Scientist: The target is a bacterial protein containing a resolvase/invertase-type recombinase catalytic domain.

Its sequence, possibly a single domain, is: MKKIGYIKASLKEEVEEQSESLIAAGCSKIYVEPVNNFNFQNKVKLAQVIEILKSKDTLAVTRLSILSSSVQTLLELMFTLEEKEIILEATKQQYISSNSYNLDELLFFLSEFIEDIRVEKQAAGIQKAKDECRRLGRPPKLSHKEVLKAIELKQNNTSQQVANRFGVGRSTLYRHIAKYKEAS

The starting minibinder is: DDENEDEDEREILFITFEMLRKMFDEHGIPENSRAGYRLMLRMLAFMFREFQEERKSGGSSPNDPETLEKLYERFAKKFEETLKEYREEEKKQ

Backbone model:
Amino acid sequence: MKKIGYIKASLKEEVEEQSESLIAAGCSKIYVEPVNNFNFQNKVKLAQVIEILKSKDTLAVTRLSILSSSVQTLLELMFTLEEKEIILEATKQQYISSNSYNLDELLFFLSEFIEDIRVEKQAAGIQKAKDECRRLGRPPKLSHKEVLKAIELKQNNTSQQVANRFGVGRSTLYRHIAKYKEAS
Amino acid sequence: DDENEDEDEREILFITFEMLRKMFDEHGIPENSRAGYRLMLRMLAFMFREFQEERKSGGSSPNDPETLEKLYERFAKKFEETLKEYREEEKKQ
């Protein structure tokens, strides 16, 4: 049984920091995802690593956010590893997939993933062109009086009918109503 | 808008876990087994895929009661299918 480390550069963790953690966790070999390759196939080093892992081997990363930037893709990968009986370890999260976790524990690990992705995206967005960051916060699309009217109208209308009347999407309508209920 | 997407993902995560708790209780499924863990992963992956499909259709807030009703119905159907697989895994042990 072998433990193979996988590293992808991130704004939160330098390659050297990840390597130190993975060596301390007992990784016999560490693969690094290339950052500046022209060929997109070289960006899938992770897939190649998974192909060489056998049942009961361990794939180790420092955090689950190294494996993916979306919850859906992460979950699909986690299930694929379970089908192959490959153990997944996130050394800085204390996650080892061979443990049996209850619902609350799994929710905790996935919540950490979402937060790590949020922080990474925020840091990347700050360093990007300021034009994409000019929309700091969204102005209210509905005034306070319009929210009160919308609440009244929902007594006899569908959410879509009310949203159409105010020229907003349903999600915007619910967001404004939720703010009103929270404040009252 | 990326911050709104992260909040939506957090919301669907919590909603899915609420649905999973209900189903595990109703079916008497032990949470701390390997088959139970795989069941949880399968259902989570399914729900995130279904939510992304709802986003593409333009009615995608997890707090929208109409969206929640659709997601619950799809969850329940998929859970029954996945539960059959879970029980087959237990019998192979």
């Amino acid at each position: 049984m072998k433990k193979i480390g996988y590293i992808k550069a991130s704004l939160k963790e330098e390659v050297e920091e990840q390597s130190e953690s993975l060596i301390a966790a007992g990784c016999s070999k560490i693969y690094v995802e290339p950052v500046n390759n022209f060929n997109f196939q070289n960006k899938v080093k992770l897939a190649q690593v998974i192909e060489i892992l056998k049942s009961k081997d361990t794939l180790a990363v420092t955090r689950l956010s190294i494996l993916s930037s979306s919850v859906q893709t992460l979950l699909e990968l986690m299930f694929t590893l379970e089908e192959k009986e490959i153990i997944l370890e996130a050394t800085k999260q204390q996650y080892i997939s061979s443990n049996s976790y209850n619902l609350d524990e799994l929710l905790f690990f996935l919540s950490e993933f979402i937060e790590d992705i949020r922080v990474e995206k925020q840091a990347a967005g700050i360093q990007k062109a300021k034009d994409e960051c000019r929309r700091l916060g969204r102005p209210p699309k509905l005034s306070h009086k319009e929210v009160l009217k919308a609440i009244e109208l929902k007594q006899n209308n569908t959410s879509q009918q009310v949203a159409n009347r105010f020229g907003v999407g349903r999600s915007t309508l619910y967001r404004h109503i939720a703010k009103y209920k929270e404040a009252s | 808008d990326d911050e709104n997407e992260d909040e939506d993902e957090r919301e669907i995560l919590f909603i899915t876990f609420e649905m999973l708790r209900k189903m595990f209780d109703e079916h008497g499924i032990p949470e701390n087994s390997r088959a139970g863990y795989r069941l949880m992963l399968r259902m989570l992956a399914f729900m995130f895929r279904e939510f992304q499909e709802e986003r593409k259709s333009g009615g995608s807030s997890p707090n929208d009661p109409e969206t929640l009703e659709k997601l619950y119905e799809r969850f329940a159907k998929k859970f029954e299918e996945t539960l059959k697989e879970y029980r087959e895994e237990e019998k192979k042990q």

Where does it sit?

Colleague: Its first two helices and their connecting loop cover a largely helical site, with hydrophobic residues bordered by charged ones. All structures and outcomes here are computed predictions, untested by experiment.

Scientist: Binder R10, in helix 1, touches target I114 and pairs with E115, close to R118. If I drop R10M, do I miss a better binder?

Colleague: Yes, keep it; predicted binding improves, making this the running best. M10 rests against target S111 and I114. Removing repulsion from R118 probably outweighs losing the salt bridge.

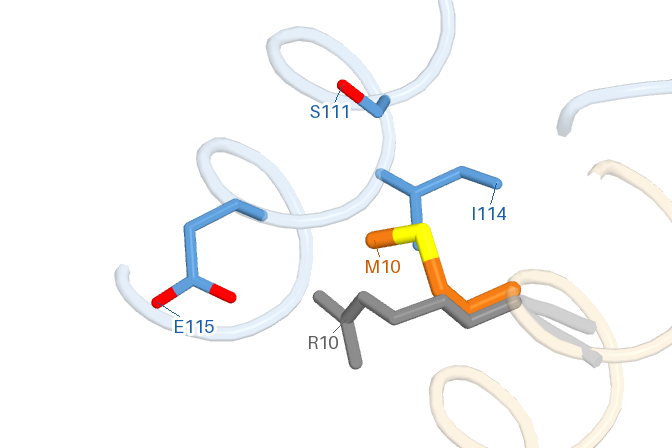
R10M beside target S111, I114 and E115, with the old side chain gray, the new one orange and target residues blue. Only one of the repeated predictions is pictured each time, with dashes for its possible hydrogen bonds; the text follows the consensus of the predictions, so the two can differ.

Scientist: In helix 1, E9 grazes target V71 and I114, while L13 contacts L107, L110, S111 and I114. Does E9M/L13I strengthen or weaken the complex?

Colleague: Neither, in the predictions, so the running best stands. M9 meets target I114, while I13 keeps only L107 and L110. The gains and losses may cancel.

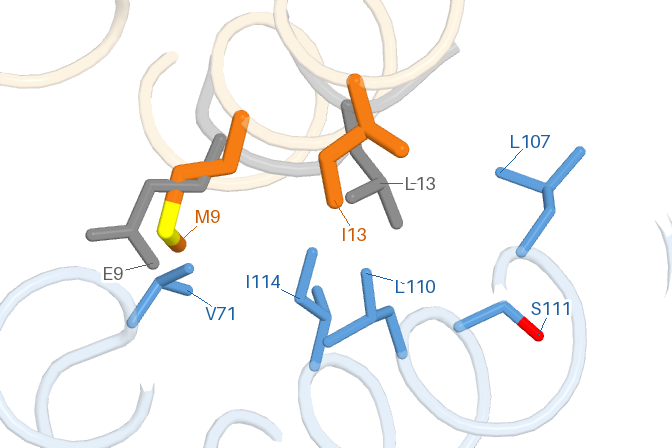
E9M/L13I with target V71, L107, L110, S111 and I114.

Scientist: On that helix, D8 has no lasting target contact, while R21 touches target L103 and pairs with D104. True or false: D8K/R21A weakens binding.

Colleague: True, predicted binding weakens. A21 loses the salt bridge and scarcely reaches L103. That is the likely cause, though D8K could contribute.

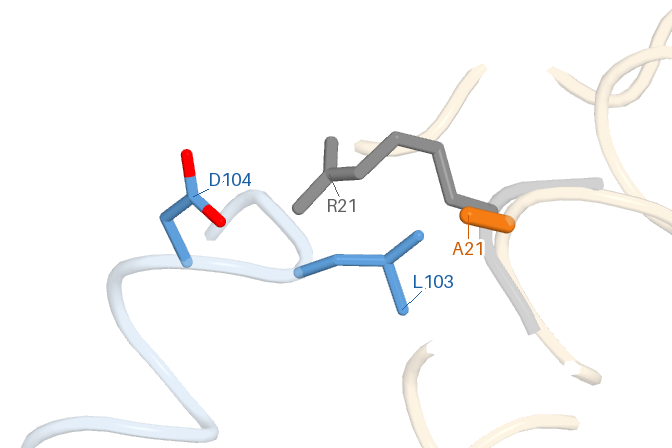
R21A with target L103 and D104.

Scientist: Binder F14 lies against target L107, and R55, in helix 2, has no regular partner. Does F14M/R55F make a better or a worse binder?

Colleague: Neither; modelled binding stays comparable, and both mutations are left behind. M14 still meets L107 and F55 finds no partner, suggesting that position 14 can do without a ring.

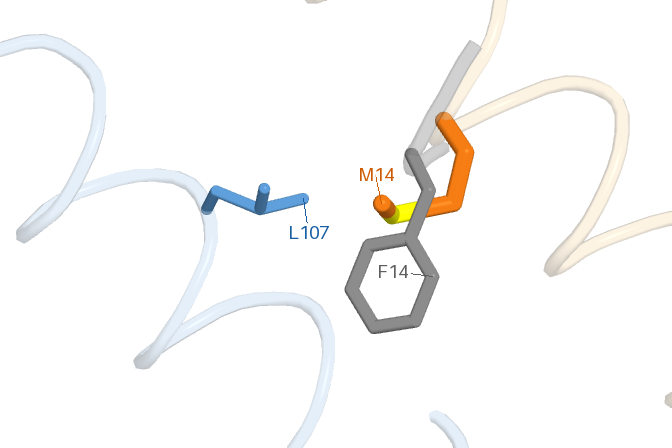
F14M with target L107.

Scientist: Binder E3 makes no stable contact, but Y37, in helix 2, touches target E82 and L106 and hydrogen-bonds to Y95. Would dropping E3D/Y37S mean missing a better binder?

Colleague: No, drop it; predicted binding declines. D3 remains unengaged, S37 only brushes target S100 and Y101, and the binder shifts. Losing tyrosine's reach seems the likelier cause, although the mutations come together.

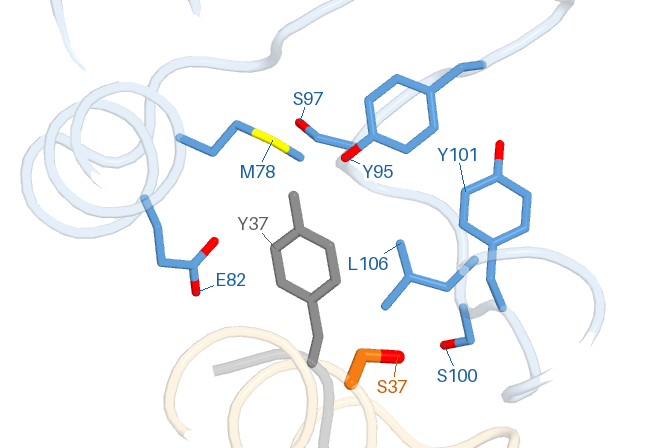
Y37S with target E82, Y95, S100, Y101 and L106.

Scientist: Binder F17 nestles among target L103, L106, L107 and L110, and L41, in helix 2, meets M78 and F79. Does F17Y/L41R strengthen or weaken the complex?

Colleague: It is expected to do neither, so the running best stays. In a shifted pose, Y17 keeps target L103 and L107 and hydrogen-bonds to D104, while R41 keeps F79 and pairs with E82. New polar bonds may offset lost hydrophobic packing.

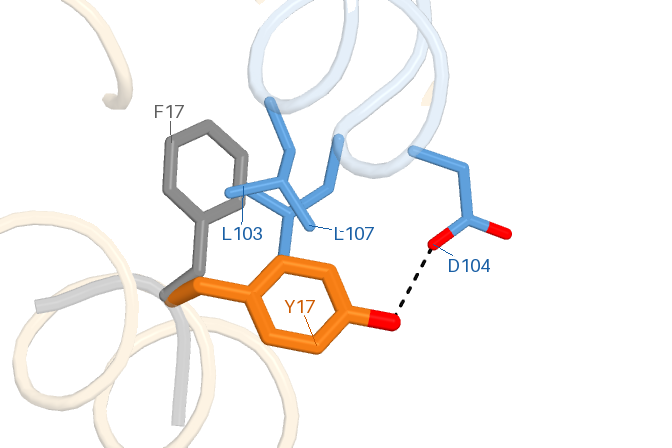
F17Y with target L103, D104 and L107.

Scientist: Along helix 2, L41 contacts target M78 and F79, and F48 contacts V71 and Q72. True or false: L41K/F48M gives a weaker binder.

Colleague: True, it is predicted to be weaker. K41 touches target L75 and F79 and pairs with E82, while M48 retains V71 and Q72. The pose moves, and binder L13 and F17 lose some packing, which may matter. Charge alone is an unconvincing explanation, since the variant containing L41R holds level.

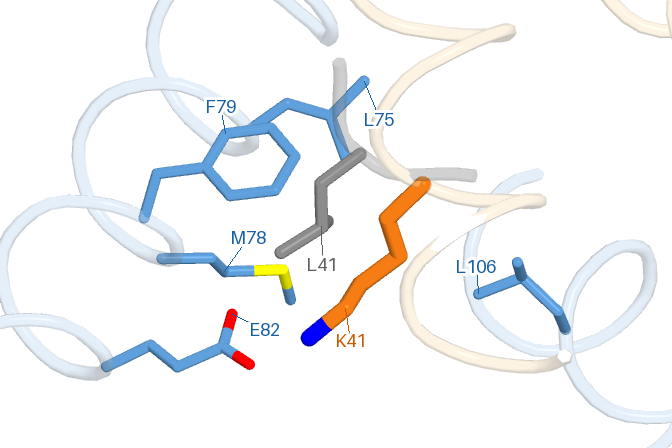
L41K with target L75, M78, F79 and E82.

Scientist: Back to binder F17 and its cluster of target leucines. Is the binder better or worse with F17L alone?

Colleague: Worse, by prediction. L17 reaches only target L107, giving up L103, L106 and L110. Leucine is hydrophobic too, but apparently too small to span this patch.

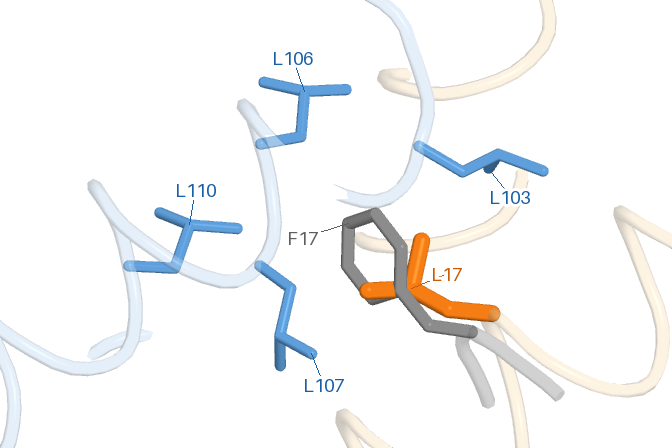
F17L with target L103, L106, L107 and L110.

Scientist: Neither E7 in helix 1 nor R55 in helix 2 consistently touches the target. I'm tempted to drop E7L/R55D. Would I miss an improvement?

Colleague: No, computed binding is about the same, so it isn't carried forward. L7 reaches target R170 and S171, and D55 stays free. Binder R38 loses its salt bridge to target E82, perhaps cancelling any gain.

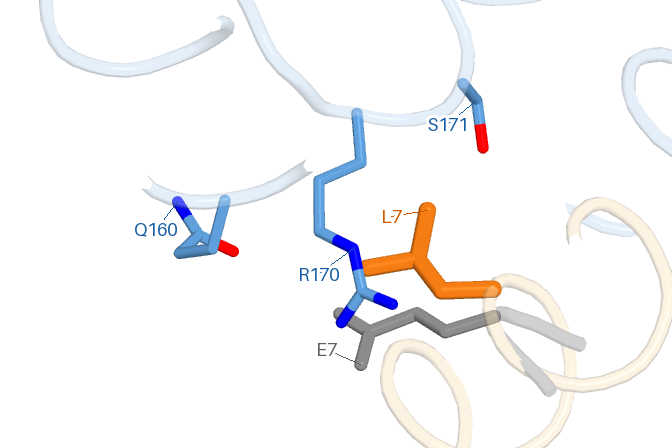
E7L with target Q160, R170 and S171.

Scientist: Take the binder's unengaged E7 again, with F14, which rests on target L107. Does E7K/F14M strengthen or weaken the complex?

Colleague: It weakens the modelled complex. K7 has no lasting partner and M14 keeps L107, so the contacts offer no clear explanation. F14M also appears in a neutral variant, which casts suspicion on E7K without isolating it.

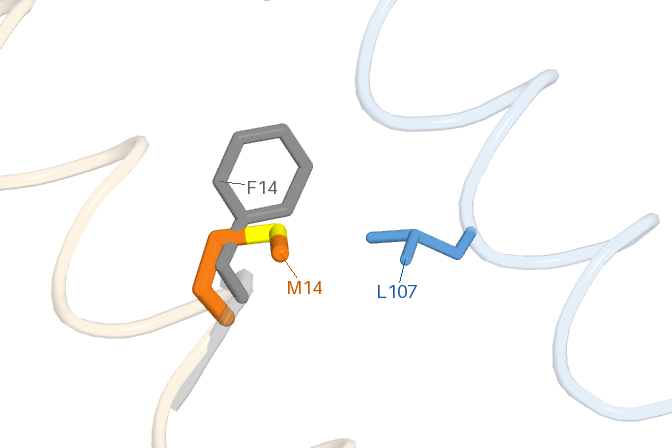
F14M beside target L107.

Scientist: Binder R21 contacts target L103 and D104, while R49, in helix 2, skims Q72. True or false: R21K/R49K weakens binding.

Colleague: False; predicted binding barely shifts, and the running best is unchanged. K21 loses L103 but preserves the D104 salt bridge, and K49 makes a backbone hydrogen bond with Q72. Positive charge may be what counts at position 21.

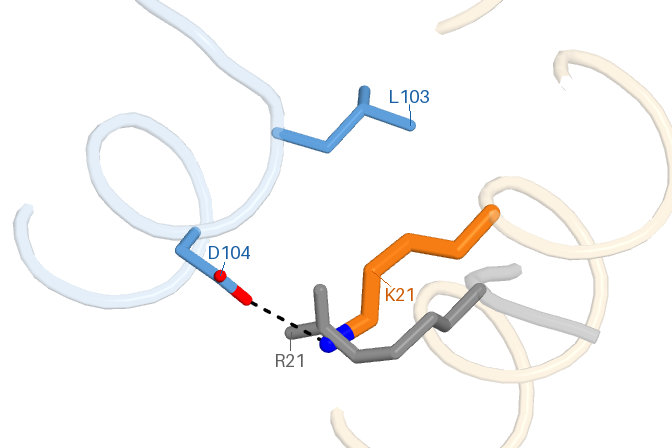
R21K with target L103 and D104.

Scientist: In the binder's loop, N32 touches target S100 and forms a backbone hydrogen bond with it. A45, in helix 2, touches L75. Does N32K/A45P make a better or a worse binder?

Colleague: A better one in the predictions, and both mutations join R10M in the running best. K32 stays against S100 and gains a salt bridge to target E105. P45 contacts L75 and E76, with a backbone hydrogen bond to Q72. Either the charge pairing or the added packing could be responsible, even though proline often strains helices.

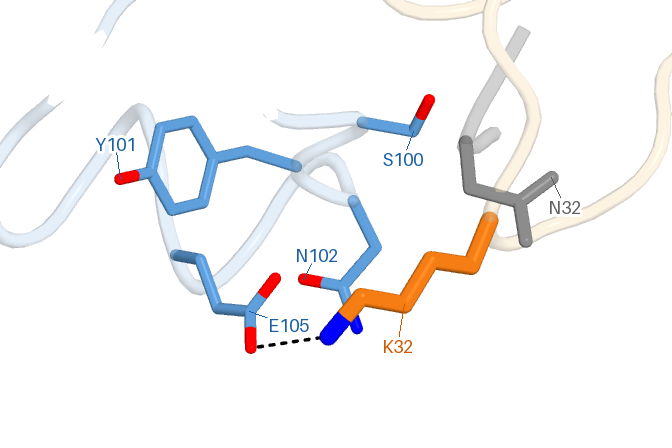
N32K with target S100, Y101, N102 and E105.

Scientist: Binder F48 now covers target V71, Q72 and L75, and R21 still meets L103 and D104. Would discarding R21K/F48Y cost me a better binder?

Colleague: No, expected binding is about the same, so it is set aside. Both replacements keep those contacts, plausibly because they preserve the charge and the ring.

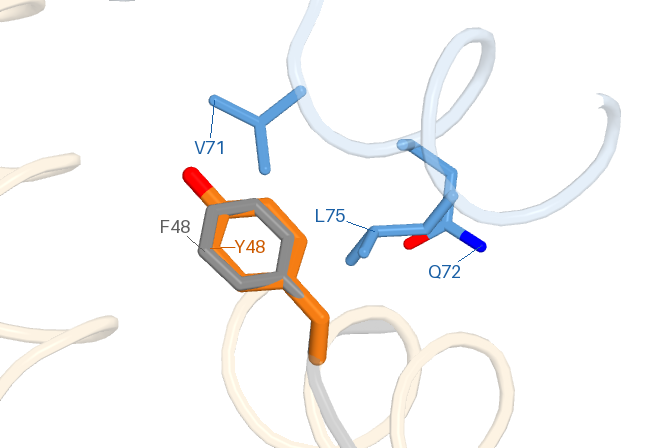
F48Y with target V71, Q72 and L75.

Scientist: Binder Y37 now hydrogen-bonds to target Y95 and touches S97, Y101 and L106, while R21 pairs with D104. Does R21K/Y37Q strengthen or weaken the complex?

Colleague: Neither, as modelled, and the running best holds. K21 keeps its partners, while Q37 touches target S100 and hydrogen-bonds to the backbone of Y101. Glutamine may be long enough to find a substitute bond where serine is not.

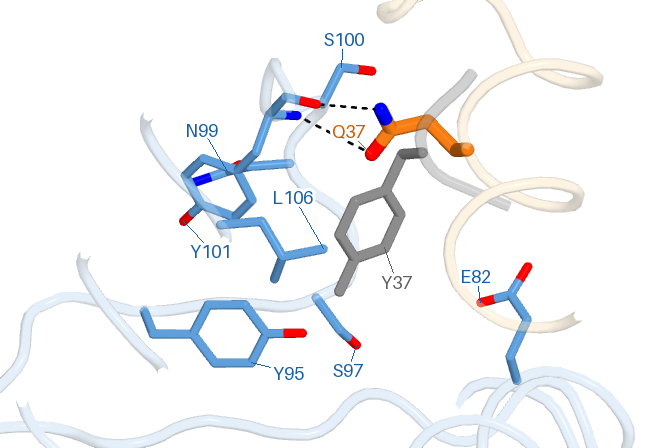
Y37Q with target Y95, S97, S100, Y101 and L106.

Scientist: Binder L41 now lies against target M78 and E82. How do you assess L41I, better or worse?

Colleague: Neither; predicted binding stays comparable, so leucine remains. I41 keeps both contacts and adds target F79. Similar size and hydrophobicity probably make the two interchangeable.

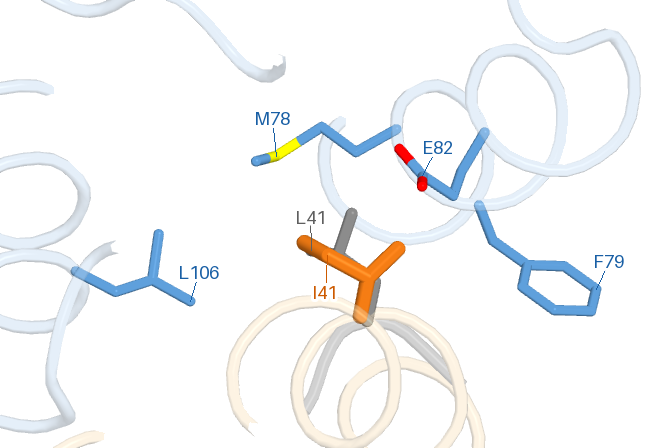
L41I with target M78, F79, E82 and L106.

Scientist: Which design is best overall?

Colleague: The one carrying R10M/N32K/A45P, which is predicted to bind far better than the starting design, with a confidently modelled interface.

Its sequence is: DDENEDEDEMEILFITFEMLRKMFDEHGIPEKSRAGYRLMLRMLPFMFREFQEERKSGGSSPNDPETLEKLYERFAKKFEETLKEYREEEKKQ

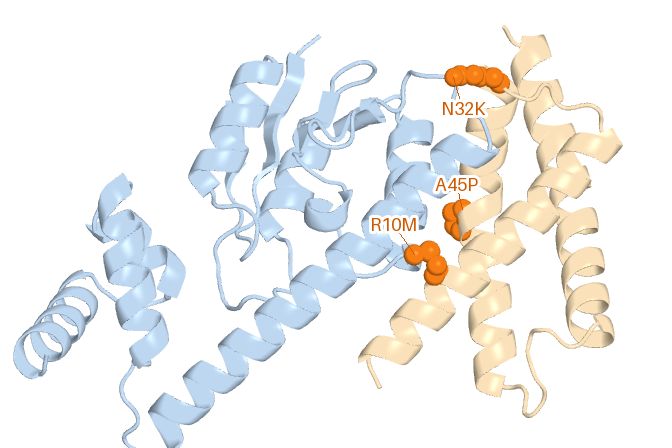
The final complex, with the target pale blue, the binder pale orange and the R10M/N32K/A45P side chains as orange spheres.

Scientist: So what does this target want from a binder?

Colleague: The predictions favor a hydrophobic core with matched charges around it. On binder helix 1, L13 and a large ring at 17 cover the target's leucines, and uncharged methionine suits position 10, near target R118. Helix 2 supplies leucine or isoleucine at 41 and phenylalanine or tyrosine at 48. Position 37 appears to need reach and hydrogen bonding, from tyrosine or glutamine.

At the rim, positive binder residues face target acids: arginine or lysine at 21 for D104, R34 and R38 for E82, and R42 for E83. K32, facing E105, is favored together with P45.

The predictions argue against shrinking binder F17 or restoring arginine at 10. Less certainly, because the evidence comes from paired mutations, they discourage tiny side chains at 21 or 37, and the combinations L41K/F48M and E7K/F14M.